# Nanobody variants against an archaeal peptidyl-tRNA hydrolase

The target is peptidyl-tRNA hydrolase from Archaea.

Target sequence: MTMVMVTRRDLKLSVGKLAAQCGHAVMECALRAKKEIPRSLEKYRREGARKIVLTVKNLKDLELLYDQVQGYGMICHLVRDAGHTEIPSGTVTVLGIGPASRKEIDKFTSELQLH

Starting nanobody, numbered sequentially along the chain: EVQLVESGGGLVQPGGSLTLSCAASGSISSFNIMTWYRQAPGKKRELVAGIFSSGDESYMDSVKGRFTISRDNAKNSVYLQMNSLRAEDTAVYYCAAIDFYGGDVTYYWGQGTLVTVSS

This is the structural model for those sequences.
């Protein structure tokens, strides 16, 4: 079991902002998983709650990936920044995916660039 | 570069059927996903169906049980069988080839084929 956070290379977020945005993605994906796939979430946590941060080039690529993952039926969430610091309010920053089996999640993510 | 050409669109009555075809200028077996999108007038494009290199299929909820995606790698073609068509299926349908394996997202789009479902 793994969870993936996909970030945008074009945003150049500070380390702290990126960490917070990834934290939002994790929280929303975990909350959905608790509701929809609670046994799989328990397995994910028991295995050590593995998380990987990857990148795509820009918003268009992130939204395309989101469409595919959502259409496949995996748990996912698009994080929008509340604003207040580095970027405009409402900016899509991170796509959270999972938790899901590594086999399933790798179909979308195995060749994406590490952050 | 791969070129994609859709065909098979047209006018059909509600409850009718159409088969859309997407012919590629090169091999389709190397792409992670071959997909059909659609865009109705005044609406955003939406994902309709996809077929993975593994053979796995995905469908949007509103078309499940009515639409079937398939591929023929020998002919470098992807098909969308559309049954029990409804007025809300009226849209321009686009074929896309999507690759996530190159360290980034790469995609190619066709030019689209119009499907009109009307009495």
């Amino acid at each position: 079991m793994t969870m993936v956070m996909v970030t945008r290379r074009d945003l150049k977020l500070s380390v702290g902002k990126l960490a917070a945005q990834c934290g939002h993605a994790v929280m929303e994906c975990a909350l959905r998983a608790k509701k929809e796939i609670p046994r799989s979430l328990e397995k994910y946590r028991r295995e050590g709650a593995r998380k990987i941060v990857l990148t795509v080039k820009n918003l268009k690529d992130l939204e395309l990936l989101y469409d595919q993952v959502q259409g496949y039926g995996m748990i996912c969430h698009l994080v929008r920044d509340a604003g207040h610091t580095e970027i405009p309010s409402g900016t899509v920053t991170v796509l959270g995916i999972g938790p899901a089996s590594r086999k399933e999640i790798d179909k979308f993510t195995s060749e994406l660039q590490l952050h | 570069e791969v070129q994609l050409v859709e065909s098979g669109g047209g006018l059909v009555q509600p409850g009718g059927s159409l088969t859309l075809s997407c012919a590629a200028s090169g091999s389709i077996s190397s792409f992670n996903i071959m997909t059909w999108y659609r865009q109705a007038p005044g609406k955003k494009r939406e994902l309709v169906a996809g077929i993975f290199s593994s053979g796995d299929e995905s469908y949007m909820d509103s078309v499940k049980g009515r639409f079937t995606i398939s591929r023929d790698n020998a002919k470098n073609s992807v098909y969308l069988q559309m049954n029990s068509l409804r007025a809300e299926d009226t849209a321009v349908y686009y074929c896309a080839a999507i690759d996530f394996y190159g360290g980034d997202v790469t995609y190619y789009w066709g030019q689209g084929t119009l499907v009109t479902v009307s009495s």

Every structure and binding outcome here is computed rather than measured.

## The binder's CDR3 and CDR1 loops

Round 1 mutates Phe100 to Leu in CDR3. The variant's predicted affinity for the target decreases. An aromatic ring gives way to a smaller aliphatic group, but neither design docks reliably, so contacts cannot explain the loss. The starting sequence remains the baseline.

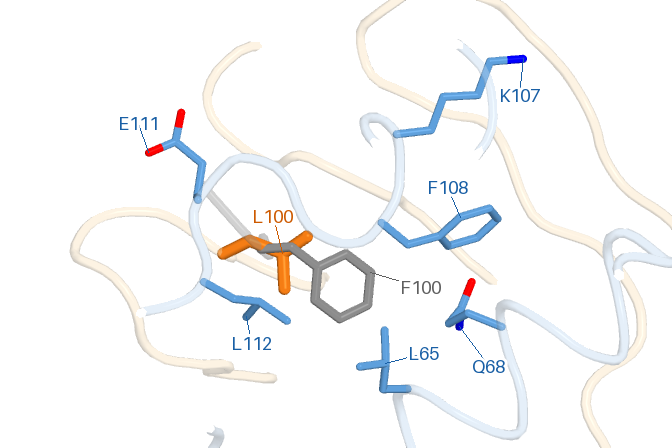
Phe100 to Leu, with the old side chain gray, the new one orange, and target residues including Leu65, Phe108 and Glu111 blue. Only one of the repeated predictions is pictured each time, with dashes for its possible hydrogen bonds; the text goes by what most predictions agree on, which may be fewer bonds.

Round 2 combines Asn32 to Asp in CDR1 with Asp104 to Asn and Tyr107 to Trp in CDR3. Modelled engagement of the target wanes. The mutations move a negative charge between loops and enlarge a ring. With no trustworthy binding mode and three simultaneous changes, the cause is unresolved, and all are dropped.

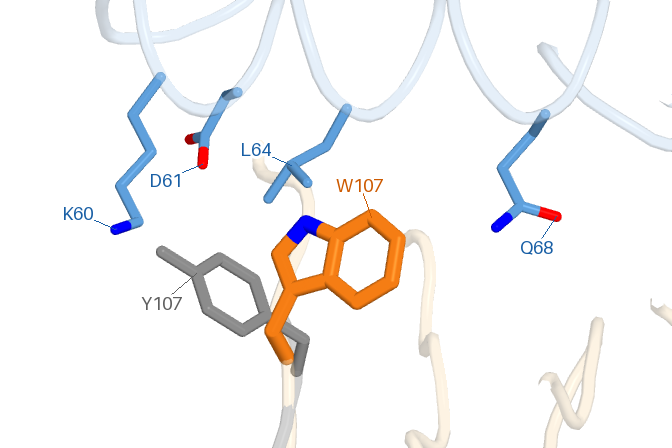
Tyr107 to Trp, with target Lys60, Asp61, Leu64 and Gln68.

Round 3 mutates Val105 to Arg in CDR3. Predicted binding after this mutation is reduced. A small hydrophobic side chain becomes long and positively charged, but the binder's placement is still too uncertain to interpret. The baseline keeps valine.

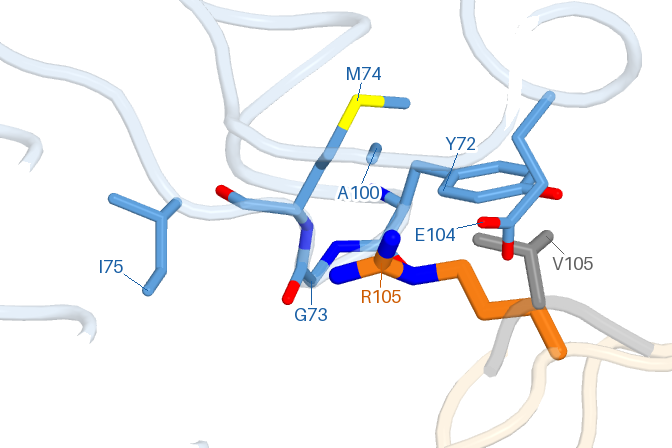
Val105 to Arg, with the old binder overlaid on the new pose and target residues including Tyr72, Met74 and Glu104.

Round 4 mutates Thr35 to Asn in CDR1. The variant's computed affinity decreases. An amide replaces a branched, hydroxyl-bearing side chain, again with no dependable contacts to compare. Threonine stays.

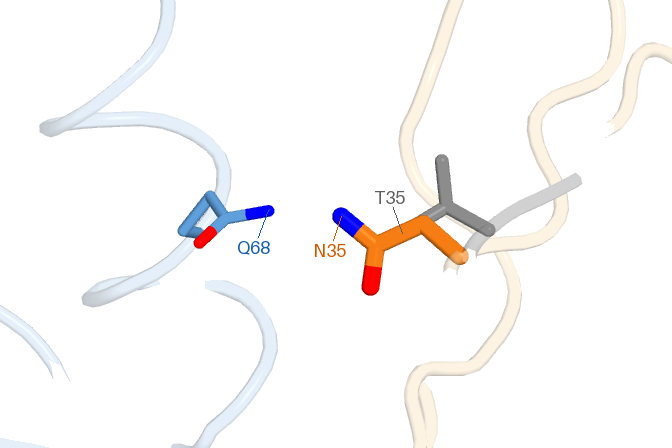
Thr35 to Asn, with target Gln68.

## CDR3 and the target's helices

Round 5 mutates Val105 to Leu. Predicted engagement of the target intensifies. The binder now adopts a well-defined position, with Leu105 resting against Asp61 in a target helix. Leucine is one carbon longer than valine and plausibly reaches this surface more easily, without the charge that arginine brings. Leu105 enters the baseline.

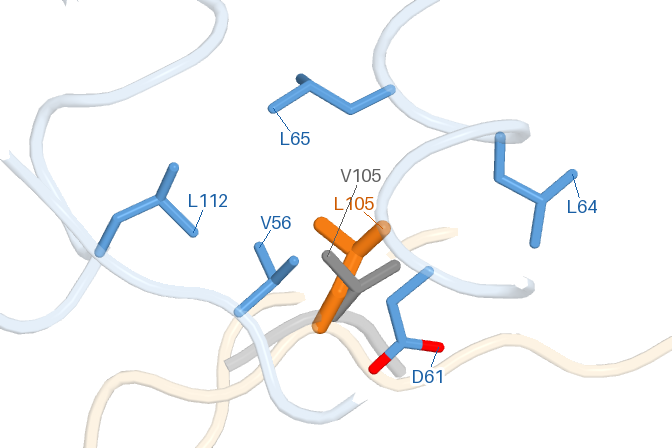
Val105 to Leu, with target residues including Asp61, Leu64 and Leu65.

Round 6 mutates Phe100 to Arg. Binding is predicted to be essentially unchanged. Phenylalanine lies against target Phe108 and Glu111. Arginine leans on target Phe108 and Leu112, and hydrogen-bonds to the backbone of Lys107, Phe108 and Ser110 and to the Ser110 side chain. Binder Asp104 and Leu105 gain contacts, while framework Tyr37 loses its packing against target Asp67. The cost of taking a charged group out of water may offset the new bonds. The baseline retains Phe100.

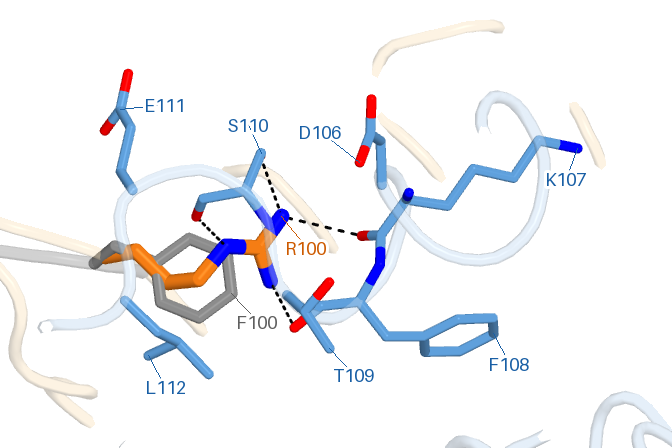
Phe100 to Arg, with target residues Asp106 through Leu112.

Round 7 mutates Tyr107 to Ala in CDR3. The variant's predicted affinity increases greatly. Tyrosine presses against target Lys60 and Leu64, whereas alanine only grazes Leu64. The ring probably crowds this helix and keeps the rest of the binder from settling, a reminder that a contact need not be favorable. Ala107 is carried forward.

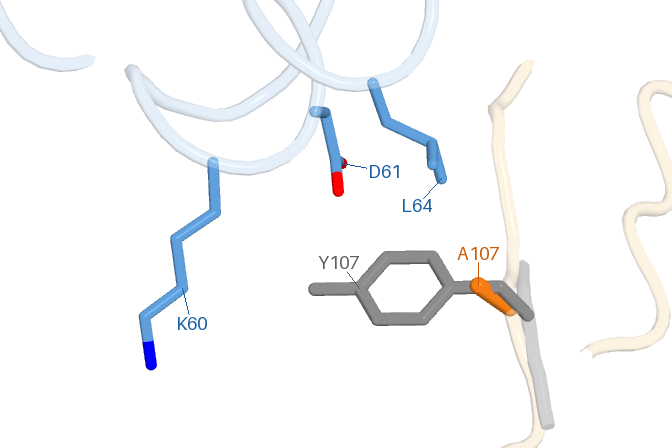
Tyr107 to Ala, with target Lys60, Asp61 and Leu64.

## Target Gln68 and the C-terminal loop

Round 8 mutates Ile33 to Thr in CDR1. Computed engagement of the target wanes. Isoleucine's packing against target Gln68 becomes a hydrogen bond to the same residue. Binder Phe100 also comes into contact with Gln68, but binder Gly103 loses its backbone hydrogen bond with target Gln113. The new polar link seems a poor trade for these losses, and Ile33 stays.

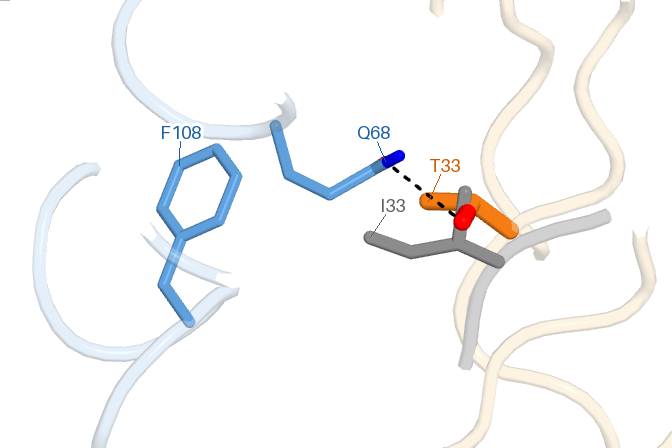
Ile33 to Thr, with target Gln68 and Phe108.

Round 9 mutates Gly103 to Lys in CDR3. Modelled binding is reduced. Glycine pairs backbone to backbone with Glu111 and Gln113 in the target's C-terminal loop. Lysine loses those hydrogen bonds and merely brushes target Arg9 and Gln113, while binder Leu105 slips off target Leu65. Having no side chain likely lets glycine bend and approach closely enough to pair. The baseline keeps it.

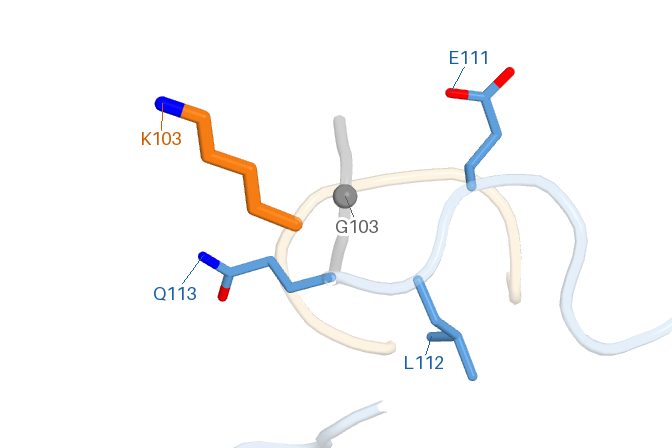
Gly103 to Lys, with target Glu111, Leu112 and Gln113.

Round 10 mutates Thr35 to Met. The variant's predicted affinity is maintained. Threonine hydrogen-bonds to target Gln68, while methionine lies against it. Gln68 also loses a hydrogen bond with binder Tyr37 and contact with binder Ile98. Binder Leu105 leaves target Leu65 but gains a backbone hydrogen bond to target Lys57. The changes appear to cancel, and Thr35 stays.

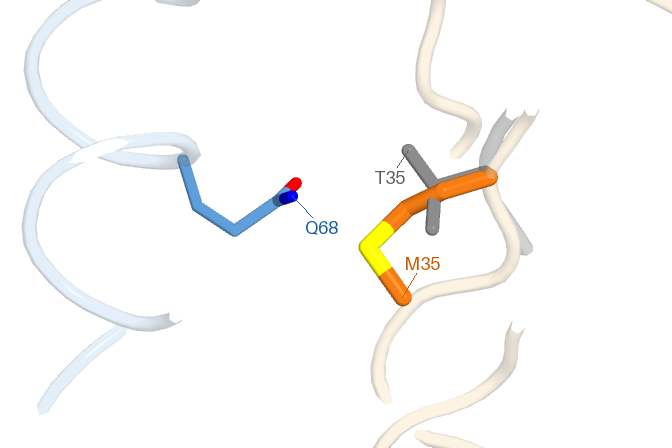
Thr35 to Met, with target Gln68.

Round 11 mutates Tyr101 to Lys in CDR3. Engagement of the target is predicted to intensify. Tyrosine sits against target Glu111, which lysine scarcely reaches, so direct contacts do not explain the gain. Longer-range attraction to the glutamate is possible, although no salt bridge appears. Lys101 joins the baseline.

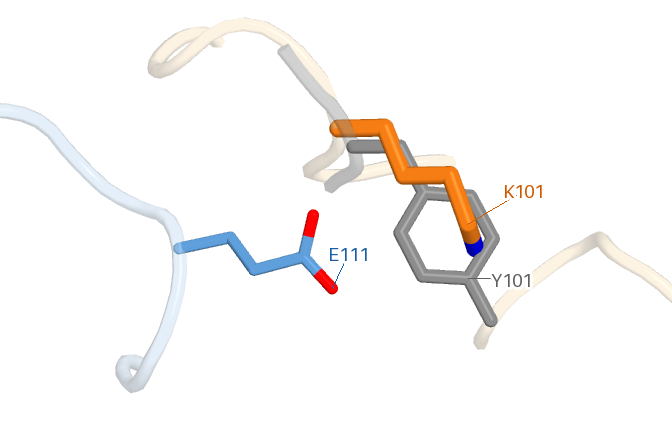
Tyr101 to Lys, with target Glu111.

## CDR2 and its surroundings

Round 12 combines Ser54 to Asp and Tyr59 to Phe in CDR2 with Asp99 to Leu in CDR3. Predicted binding after these mutations is improved. Serine's hydrogen bond to target Lys107 becomes a salt bridge from Asp54. Position 59 only skims target Gly71 with either ring, and position 99 has no consistent target contact before or after.

Elsewhere, binder Asp56 gains packing and a hydrogen bond with target Tyr72, binder Thr35 regains its hydrogen bond to target Gln68, and binder Phe100 loses contact with target Leu112. The charge pair is a plausible contributor, but no mutation is tested alone. All three are carried forward.

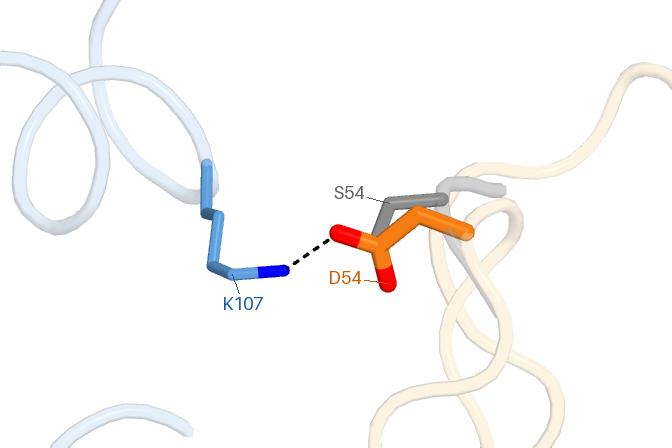
Ser54 to Asp, with target Lys107.

## The helix face around target Leu64

Round 13 mutates Leu105 to Tyr. The variant's computed affinity decreases sharply. Leucine nestles among target Asp61, Leu64 and Leu65. Tyrosine keeps both leucine contacts and hydrogen-bonds to the backbone of target Phe108, but gives up Asp61, which now lies near the like charge of binder Asp104. Binder Phe100 loses target Leu65, and binder Gly103 loses its backbone bond with target Gln113. The larger ring appears to displace CDR3, and Leu105 stays.

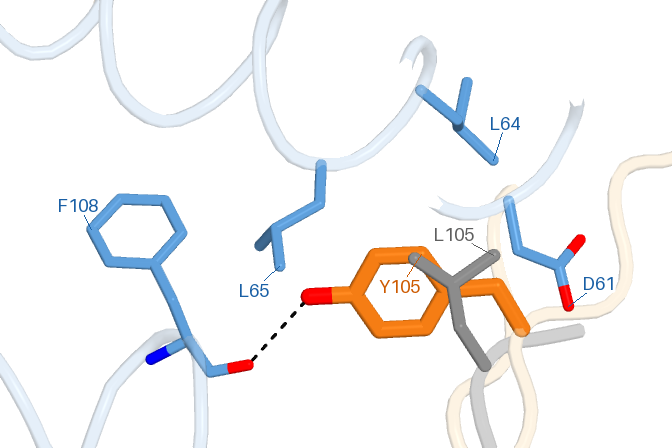
Leu105 to Tyr, with target Asp61, Leu64, Leu65 and Phe108.

Round 14 mutates Ala107 to Ser. Modelled engagement persists about unchanged. Both side chains make only glancing contact with target Leu64, although binder Leu105 loses its own contact with that residue. Small size seems to matter more than polarity here. The baseline keeps alanine.

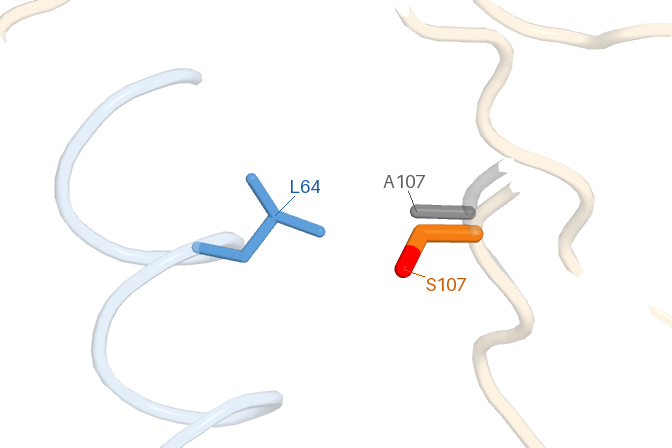
Ala107 to Ser, with target Leu64.

Round 15 mutates Ile98 to Phe in CDR3. Expected binding is reduced. Isoleucine rests on target Gln68, and phenylalanine extends to target Leu64 as well. Binder Ile33 gains contact with target Phe108, but binder Leu105 and Ser58 lose target Leu64 and Gly71, respectively. The added bulk may shift the binder on the helix. Ile98 stays.

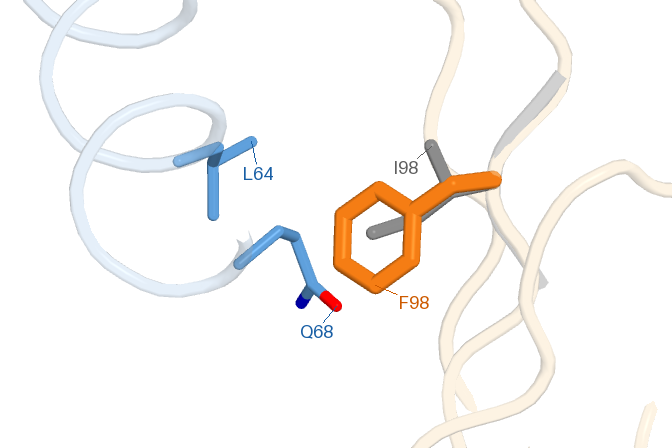
Ile98 to Phe, with target Leu64 and Gln68.

Round 16 combines Ile33 to Trp, Phe52 to Tyr and Leu105 to Arg, one in each CDR. The variant's predicted affinity decreases steeply. In the baseline, Ile33 meets target Gln68, Phe52 meets target Tyr72 and Phe108, and Leu105 meets target Asp61, Leu64 and Leu65. The variant can no longer be placed reliably. Extra bulk or polarity could disturb any of these sites, so no single mutation takes the blame, and none is kept.

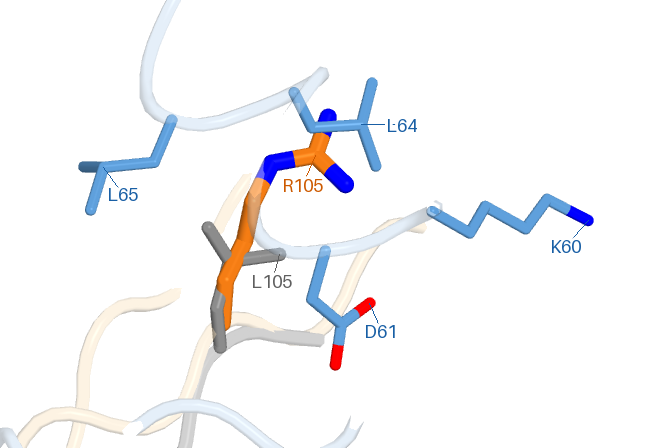
Leu105 to Arg, with the variant overlaid on the earlier design's pose beside target Lys60, Asp61, Leu64 and Leu65.

## The whole interface

The best design overall is the round 12 variant, which is predicted to bind far better than the start. It carries Ser54 to Asp, Tyr59 to Phe, Asp99 to Leu, Tyr101 to Lys, Val105 to Leu and Tyr107 to Ala.

Final sequence: EVQLVESGGGLVQPGGSLTLSCAASGSISSFNIMTWYRQAPGKKRELVAGIFSDGDESFMDSVKGRFTISRDNAKNSVYLQMNSLRAEDTAVYYCAAILFKGGDLTAYWGQGTLVTVSS

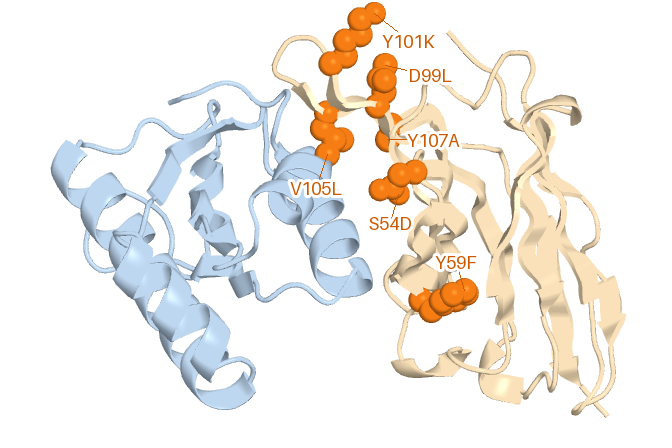
The final complex, with the target pale blue, the binder pale orange, and side chains that differ from the start as orange spheres.

The predictions favor a binder that covers the target's Asp61 to Tyr72 helix without crowding it. That means leucine at binder position 105, isoleucine at 33 and 98, and a small residue such as alanine or serine at 107. Binder Thr35 and Tyr37 hydrogen-bond to target Gln68, though methionine is tolerated at 35. Framework Leu47 and Trp109 cover target Asp67 and Leu64, respectively. Binder Phe52 and Phe100 both meet target Phe108, with arginine a comparable option at 100.

Around this core, the favored design keeps Gly103 for backbone pairing with the target's C-terminal loop and has lysine at 101. Its Asp54 and Asp56 form salt bridges with target Lys107, and its Asp104 forms one with target Arg9.

On the binder, the predictions disfavor tyrosine at 105 or 107 and phenylalanine at 98, probably because of their bulk. Arginine at 105, lysine at 103, threonine at 33, asparagine at 35 and leucine at 100 also fare worse. Overall, they favor side chains that fit while leaving neighboring contacts intact.